# Mutating a minibinder against a bacterial DUF5615 domain-containing protein

The target is a bacterial DUF5615 domain-containing protein: MKILLDECIDRRLAGEIAGHDVKTVEDMRWKGVRNGRLLSLCEKEFDVFITVDQNLPHQQNLAALNIAVLILAAPTNKLSDLKRLVPMILAELPIAKRGRATTIKYP

Starting binder: NPDLSVFDRVKKDPEAKKMLDGLIKNRSKLKTPEAQELAAITLLRRAQGVVPDVTQEKFVDAFKALIAKLNAQ

Here is the predicted structure of the unmutated complex.
């Protein structure tokens, strides 16, 4: 799958998401693009958008977008905390649904 | 000895099958017991309808045994 990591996410997380084509907002030169415009760009080139922004589903009409969203809910946004979610990210990716957000949180 | 036949039942749910296949493909990223437990719990959440009789503890043990078996091949 083609995956875009939001700019707040440590780019080193990309290497942990094995078996997928992972880019960052910085790799695409989209740094600073607002969420609505960013999602519009993302849906044209990517299958999945990964973010830490838990407010995104409340601010954007995801059902109108052709992109699946994964929201990472860790204690902090530090790489060490996000890396612990990788097993769950790898589990959810094959079944991620366009137009929906899935929150990935410690059980 | 964990019952690996639970994964034949998991495969009866198309989405759970996709999730299982992906986890197996990327099993090199599931190196620790904690990583394997988190993957198994995520899989069980999707597979509950086809393995309603299996406790989380038993399912996690079965998943760890499956990964160990596949890594030994």
């Amino acid at each position: 799958m083609k995956i875009l990591l939001d700019e707040c996410i440590d780019r080193r997380l990309a290497g942990e998401i094995a078996g997928h084509d992972v880019k960052t907002v910085e790799d695409m030169r989209w740094k600073g693009v607002r969420n609505g415009r960013l999602l519009s760009l993302c849906e044209k080139e990517f299958d999945v958008f990964i973010t830490v922004d838990q407010n995104l589903p409340h601010q954007q009409n995801l059902a109108a977008l052709n992109i699946a969203v994964l929201i990472l809910a860790a204690p902090t946004n530090k790489l060490s905390d996000l890396k612990r979610l990788v097993p769950m990210i790898l589990a959810e990716l094959p079944i991620a649904k366009r137009g929906r957000a899935t929150t990935i949180k410690y059980p | 000895n964990p019952d690996l036949s639970v994964f034949d039942r998991v495969k009866k749910d198309p989405e759970a099958k996709k999730m299982l296949d992906g986890l197996i493909k990327n099993r090199s990223k599931l190196k620790t017991p904690e990583a394997q437990e988190l993957a198994a719990i995520t899989l069980l959440r999707r597979a509950q309808g086809v393995v309603p009789d299996v406790t989380q503890e038993k399912f996690v043990d079965a998943f760890k045994a499956l990964i160990a078996k596949l890594n030994a091949q």

All structures and outcomes here are computed from predicted interfaces, not measured.

## Step 1: G22A+N26H

Introduce G22A+N26H and what you get is better predicted binding, so this becomes the current lead. On binder helix 2, Ala22 adds a methyl group against target Pro94, which glycine only grazes. His26 keeps the contact with target Ala18 and also reaches Leu90. Covering more nonpolar surface may explain the gain, though either mutation could be responsible.

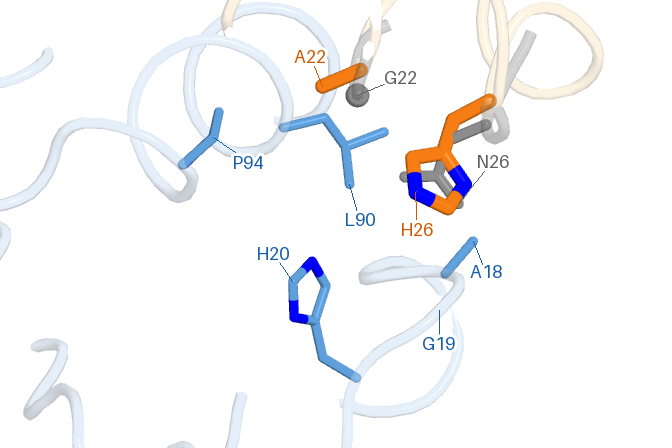
G22A+N26H near target Ala18, Leu90 and Pro94, with old side chains gray, new ones orange and target residues blue. These views use one predicted model apiece and draw its polar contacts as dashes; a bond that most other predictions lack is treated as absent in the text.

## Step 2: E15D+H26N+L38A

If E15D+H26N+L38A is applied, predicted binding goes up, and all three carry forward alongside Ala22. Asp15 preserves the salt bridge to target Lys97, and the restored Asn26 touches target Leu90. On helix 3, Ala38 keeps target Met88 and Pro107 and adds Tyr106, which also gains a backbone hydrogen bond with binder Glu34. The smaller side chain plausibly lets the helix settle closer.

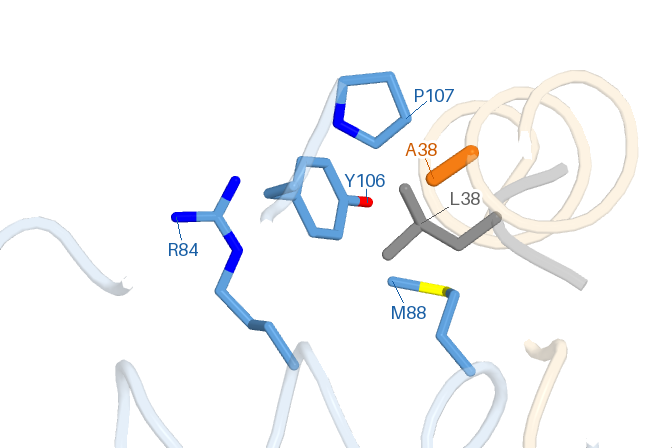
L38A beside target Met88, Tyr106 and Pro107.

## Step 3: D15V+T42L+R46W

Binding by the D15V+T42L+R46W variant is predicted to trail that of the current lead. Val15 and Trp46 still touch target Ile95, but the salt bridges to target Lys97 and Glu92 disappear. Leu42 now lies against that glutamate, so a likely cost is crowding a carboxylate without giving it a polar partner.

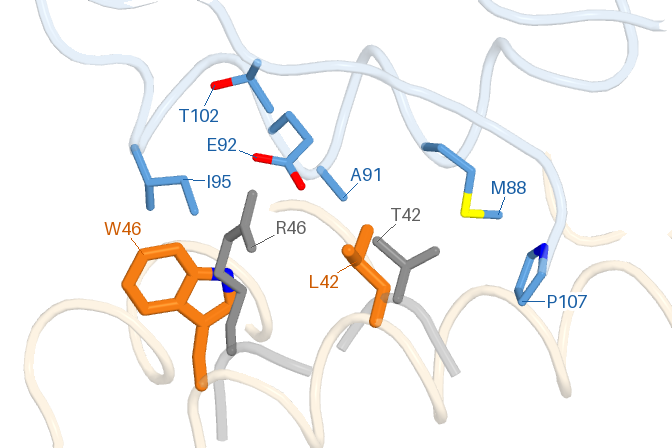
T42L+R46W near target Met88, Glu92 and Ile95.

## Step 4: L23S+K29N+T42F

For L23S+K29N+T42F, the model expects binding to fall sharply. Ser23 nearly loses leucine's contact with target Ala91, and the short, neutral Asn29 gives up the salt bridge to target Glu16. Phe42 extends from target Met88 to Glu92 and Ile104, but any benefit seems outweighed by the losses on helix 2.

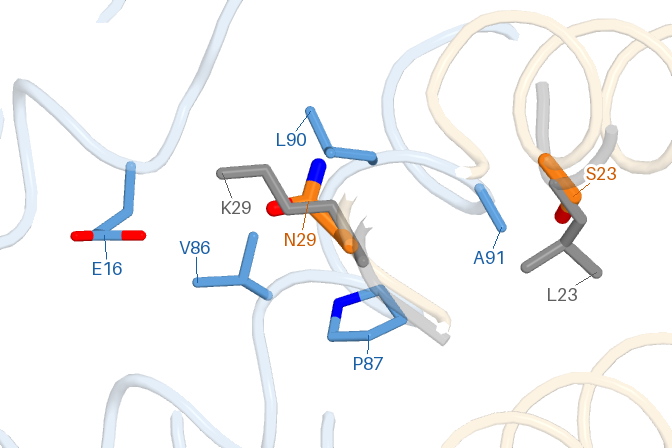
L23S+K29N near target Glu16, Val86 and Ala91.

## Step 5: A22G+A38L+L44Y

For the A22G+A38L+L44Y variant, predicted affinity falls relative to the current lead. Binder position 44 makes no lasting target contact either way, which points toward the two reversions. Gly22 sheds a methyl near target Pro94. Leu38 touches the same residues as alanine, but the hydrogen bond between binder Glu34 and target Tyr106 goes, consistent with a tight space.

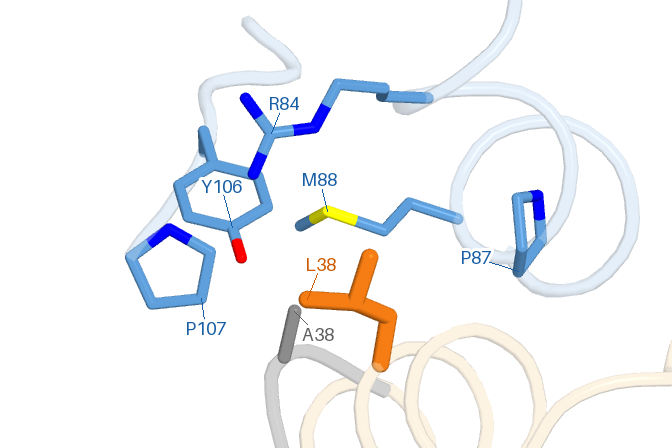
A38L beside target Met88, Tyr106 and Pro107.

## Step 6: K18R+L30V+A38D

Introduce K18R+L30V+A38D and you get a steep decline in predicted binding. Arg18 loses target Ile95, and the shorter Val30, in the binder's loop, hardly reaches target Pro87. Asp38 loses target Tyr106 and puts a charge against nonpolar Met88 and Pro107, probably a poor trade for the water it must shed.

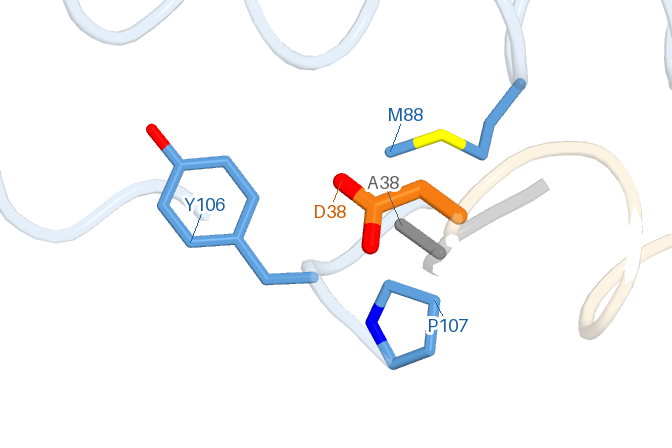
A38D beside target Met88, Tyr106 and Pro107.

## Step 7: M19F+T42Y+R46L

If M19F+T42Y+R46L is applied, modelled binding goes down a long way. Phe19 trades target Ile95 for Glu92, while Tyr42 adds target Ile104. Leu46 keeps target Ile95 but cannot replace arginine's salt bridge. Target Glu92 thus gains a greasy neighbour and loses its partner, which may be costly.

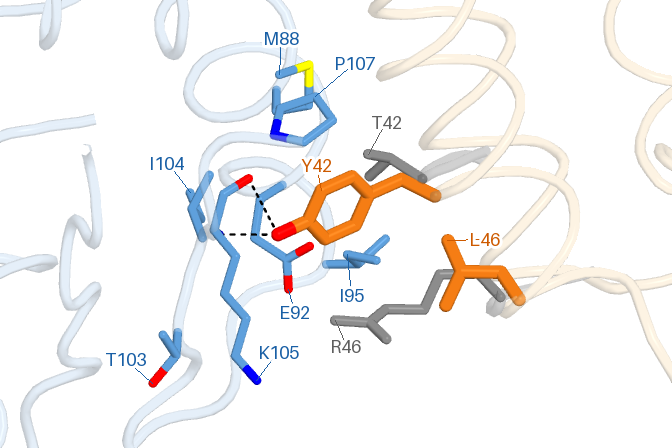
T42Y+R46L near target Met88, Glu92, Ile95 and Ile104.

## Step 8: D15L+L30F+R46N

Predicted binding by the D15L+L30F+R46N variant lags far behind the current lead. Phe30 retains the contact with target Pro87, so the trouble may lie elsewhere. Leu15 cannot pair with target Lys97, and Asn46 appears too short to engage target Glu92 or Ile95. Binder Lys18 also slips off target Pro94 and Ile95.

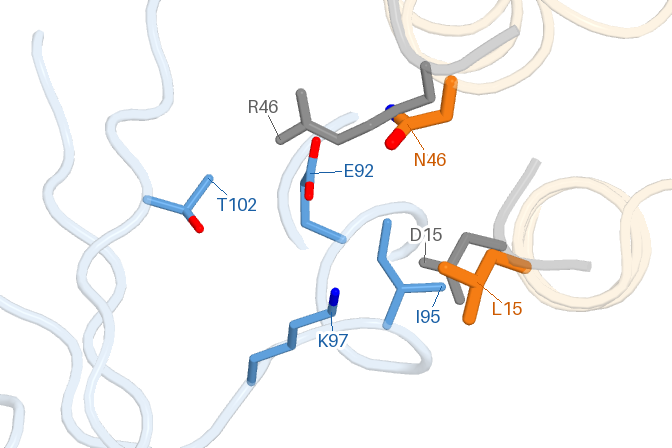
D15L+R46N near target Glu92, Ile95 and Lys97.

## Step 9: E34L+A35Y+T42M

For E34L+A35Y+T42M, the model expects a large drop in binding. Leu34 swaps the backbone hydrogen bond with target Tyr106 for contact with Pro107. Tyr35 reaches target Arg84, and Met42 adds target Glu92. Extra bulk may unseat helix 3, but the contacts alone don't explain so large a loss.

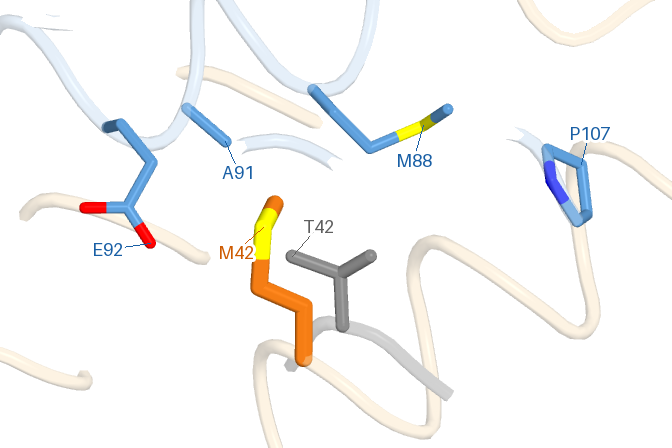
T42M near target Met88 and Glu92.

## Step 10: D15I+N26Q+A38Y

For the D15I+N26Q+A38Y variant, computed affinity falls far below the current lead's. Ile15 forfeits the salt bridge to target Lys97, while Gln26 adds target Pro87. Tyr38 hydrogen-bonds to the backbone of target Lys105, yet binder Glu34 and Ile41 lose their hold on target Tyr106 and Pro107. The ring seems to make its own contacts at its neighbours' expense.

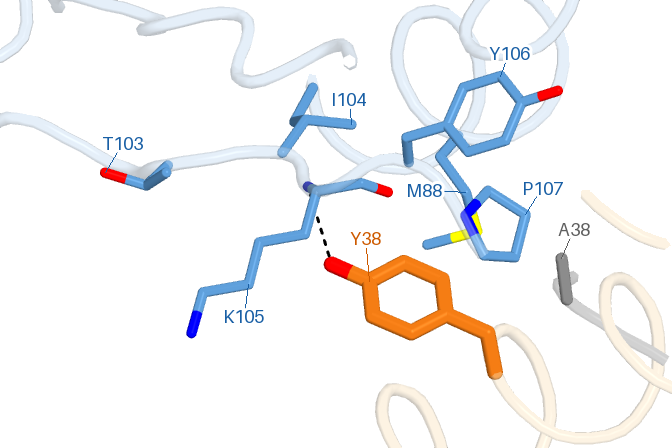
A38Y near target Met88, Lys105, Tyr106 and Pro107.

## Step 11: L23M+K29I+L30Y

Introduce L23M+K29I+L30Y and the result is much weaker predicted binding. Met23 only skims target Ala91, while Tyr30 stays on target Pro87. Ile29 finds target Leu90 but gives up Val86 and the Glu16 salt bridge. As in step 4, lysine's combination of reach and charge looks hard to replace.

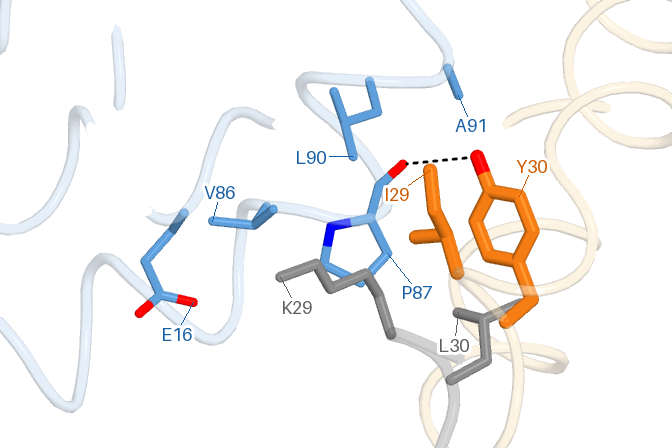
K29I+L30Y near target Glu16, Pro87 and Leu90.

## Step 12: D15A+A38R+R45W

If D15A+A38R+R45W is applied, predicted binding drops heavily. The binder cannot be placed reliably, so the new contacts are unknown. Ala15 removes the charge that pairs with target Lys97, and Arg38 may not fit alanine's space. Trp45 replaces an arginine that only brushes target Pro107.

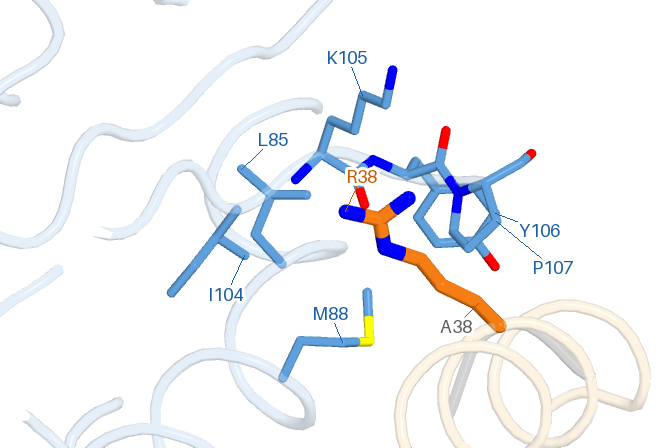
A38R laid onto the earlier design's pose, near target Met88, Tyr106 and Pro107.

## Step 13: M19W+N26M+A35V

Binding by the M19W+N26M+A35V variant is expected to trail the current lead badly, again without a trustworthy arrangement of the complex. In the lead, Met19 rests against target Ala91 and Ile95, Asn26 meets target Leu90, and Ala35 grazes target Tyr106. Tryptophan may be too bulky here, but that is a guess.

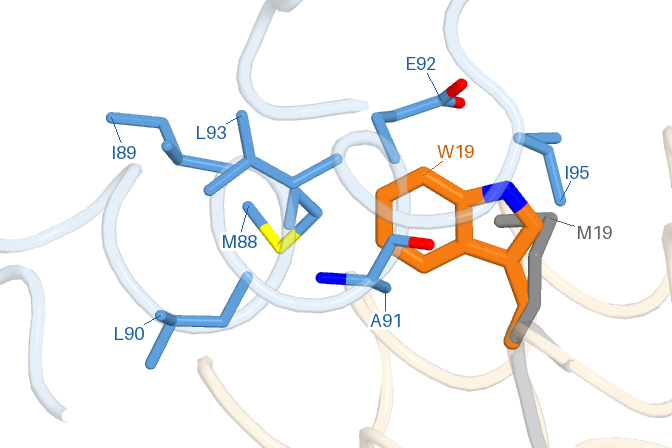
M19W laid onto the earlier design's pose, near target Ala91, Glu92 and Ile95.

## Step 14: I41V+T42Y+R46Y

For I41V+T42Y+R46Y, the model expects binding to rise, making this the current lead. Val41 keeps target Pro107. Tyr42 spreads across target Met88, Glu92, Ile104 and Pro107, and Tyr46 covers target Ile95. Both tyrosines hydrogen-bond to that glutamate, replacing arginine's salt bridge.

Tyr42 also appears in step 7, without this hydrogen bond, so its value seems to depend on its neighbours. Binder Asp15 loses its salt bridge to target Lys97, suggesting that pairing is dispensable.

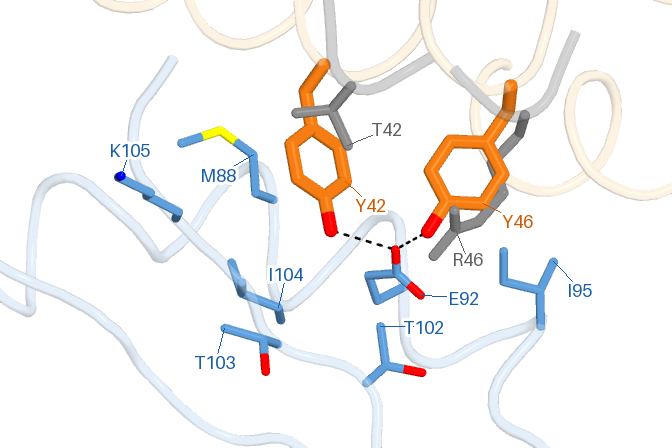
T42Y+R46Y near target Met88, Glu92, Ile95 and Ile104.

## Step 15: K29L+Y42S+Y46R

For the K29L+Y42S+Y46R variant, predicted affinity falls steeply relative to the new lead. Arg46 restores the salt bridge to target Glu92, but little Ser42 abandons most of the surface tyrosine covers. Leu29 touches target Pro87 while losing both the salt bridge and the backbone hydrogen bond to Glu16. Those losses probably dominate.

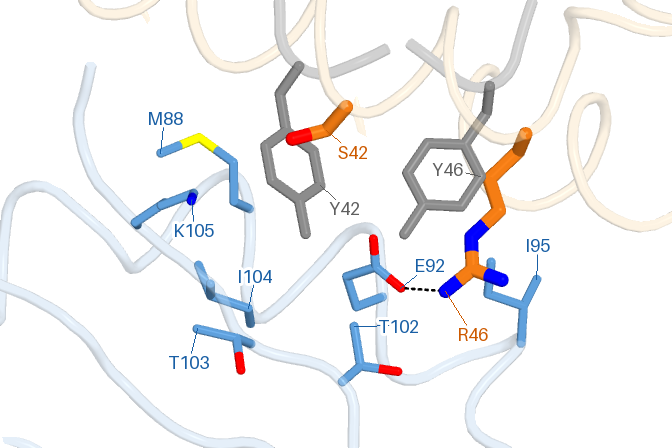
Y42S+Y46R near target Met88, Glu92 and Ile95.

## Step 16: M19Y+L30M+Y42F

Introduce M19Y+L30M+Y42F and you get a decline in predicted binding. Tyr19 trades target Ile95 for Glu92, and Met30 keeps target Pro87. Phe42 still covers target Met88, Ile104 and Pro107, but cannot hydrogen-bond to Glu92. That suggests the hydroxyl matters, although this step doesn't isolate it.

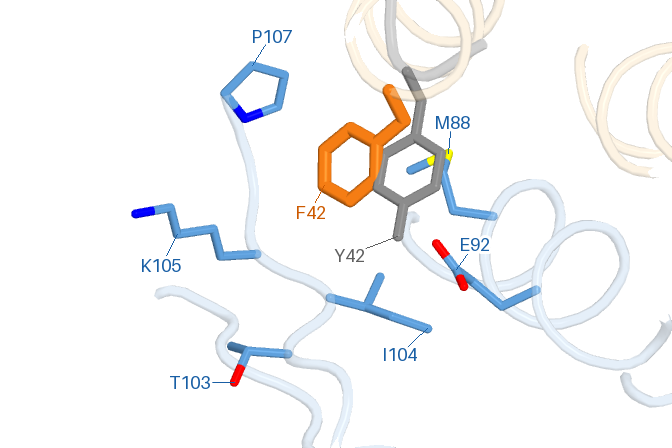
Y42F near target Met88, Glu92, Ile104 and Pro107.

## Step 17: M19Y+L23K+Y46R

If M19Y+L23K+Y46R is applied, predicted binding goes down sharply, and the complex is too uncertain to read contacts from. Lys23 brings a charge where leucine meets nonpolar target Pro87 and Ala91, a plausible culprit. Tyr19 and Arg46 both replace residues lying against target Ile95 and may contribute, though earlier leads tolerate Arg46.

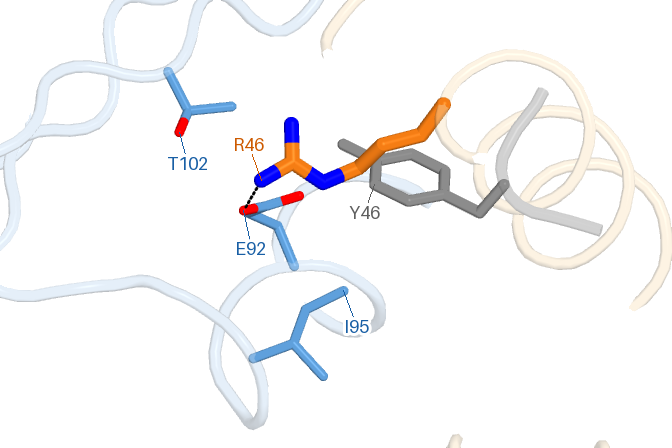
Y46R near target Glu92, Ile95 and Thr102.

## The resulting design

The best design is the one from step 14. It carries E15D+G22A+L38A+I41V+T42Y+R46Y and is predicted to bind far better than the start, with a confidently modelled interface.

Final sequence: NPDLSVFDRVKKDPDAKKMLDALIKNRSKLKTPEAQEAAAVYLLRYAQGVVPDVTQEKFVDAFKALIAKLNAQ

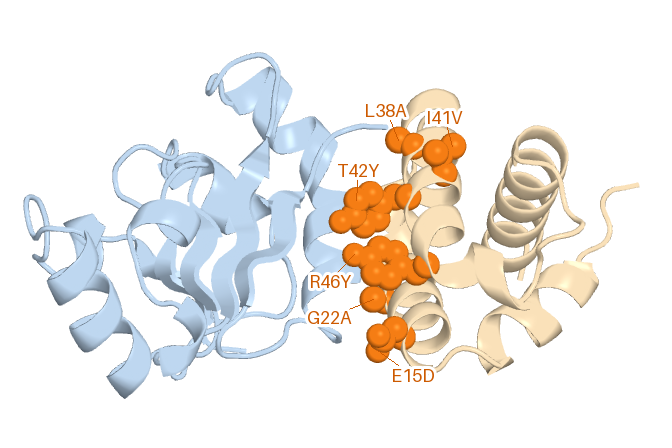
The whole final complex, with the target pale blue, the binder pale orange and side chains that differ from the start as orange spheres.

## What this target wants from a binder

The mutations come in groups, so preferences at single positions are inferences. Along binder helix 2 and the following loop, the predictions favor nonaromatic, hydrophobic side chains: Met19, Ala22, Leu23 and Leu30, facing target Pro87, Ala91, Pro94 and Ile95. Binder Asp15, Lys18 and Asn26 round out this face, and a long, positive Lys29 is favored for reaching target Glu16.

On helix 3, they favor a small Ala38 against target Met88, Tyr106 and Pro107, flanked by binder Val41 and the backbone hydrogen bond from Glu34. Binder positions 42 and 46 do best as a tyrosine pair, covering nonpolar surface while hydrogen-bonding to target Glu92.

The predictions argue against bulk or charge at binder position 38, aromatics at 19, polar residues at 23, larger side chains at 35, losing Lys29, and leaving target Glu92 without a polar partner.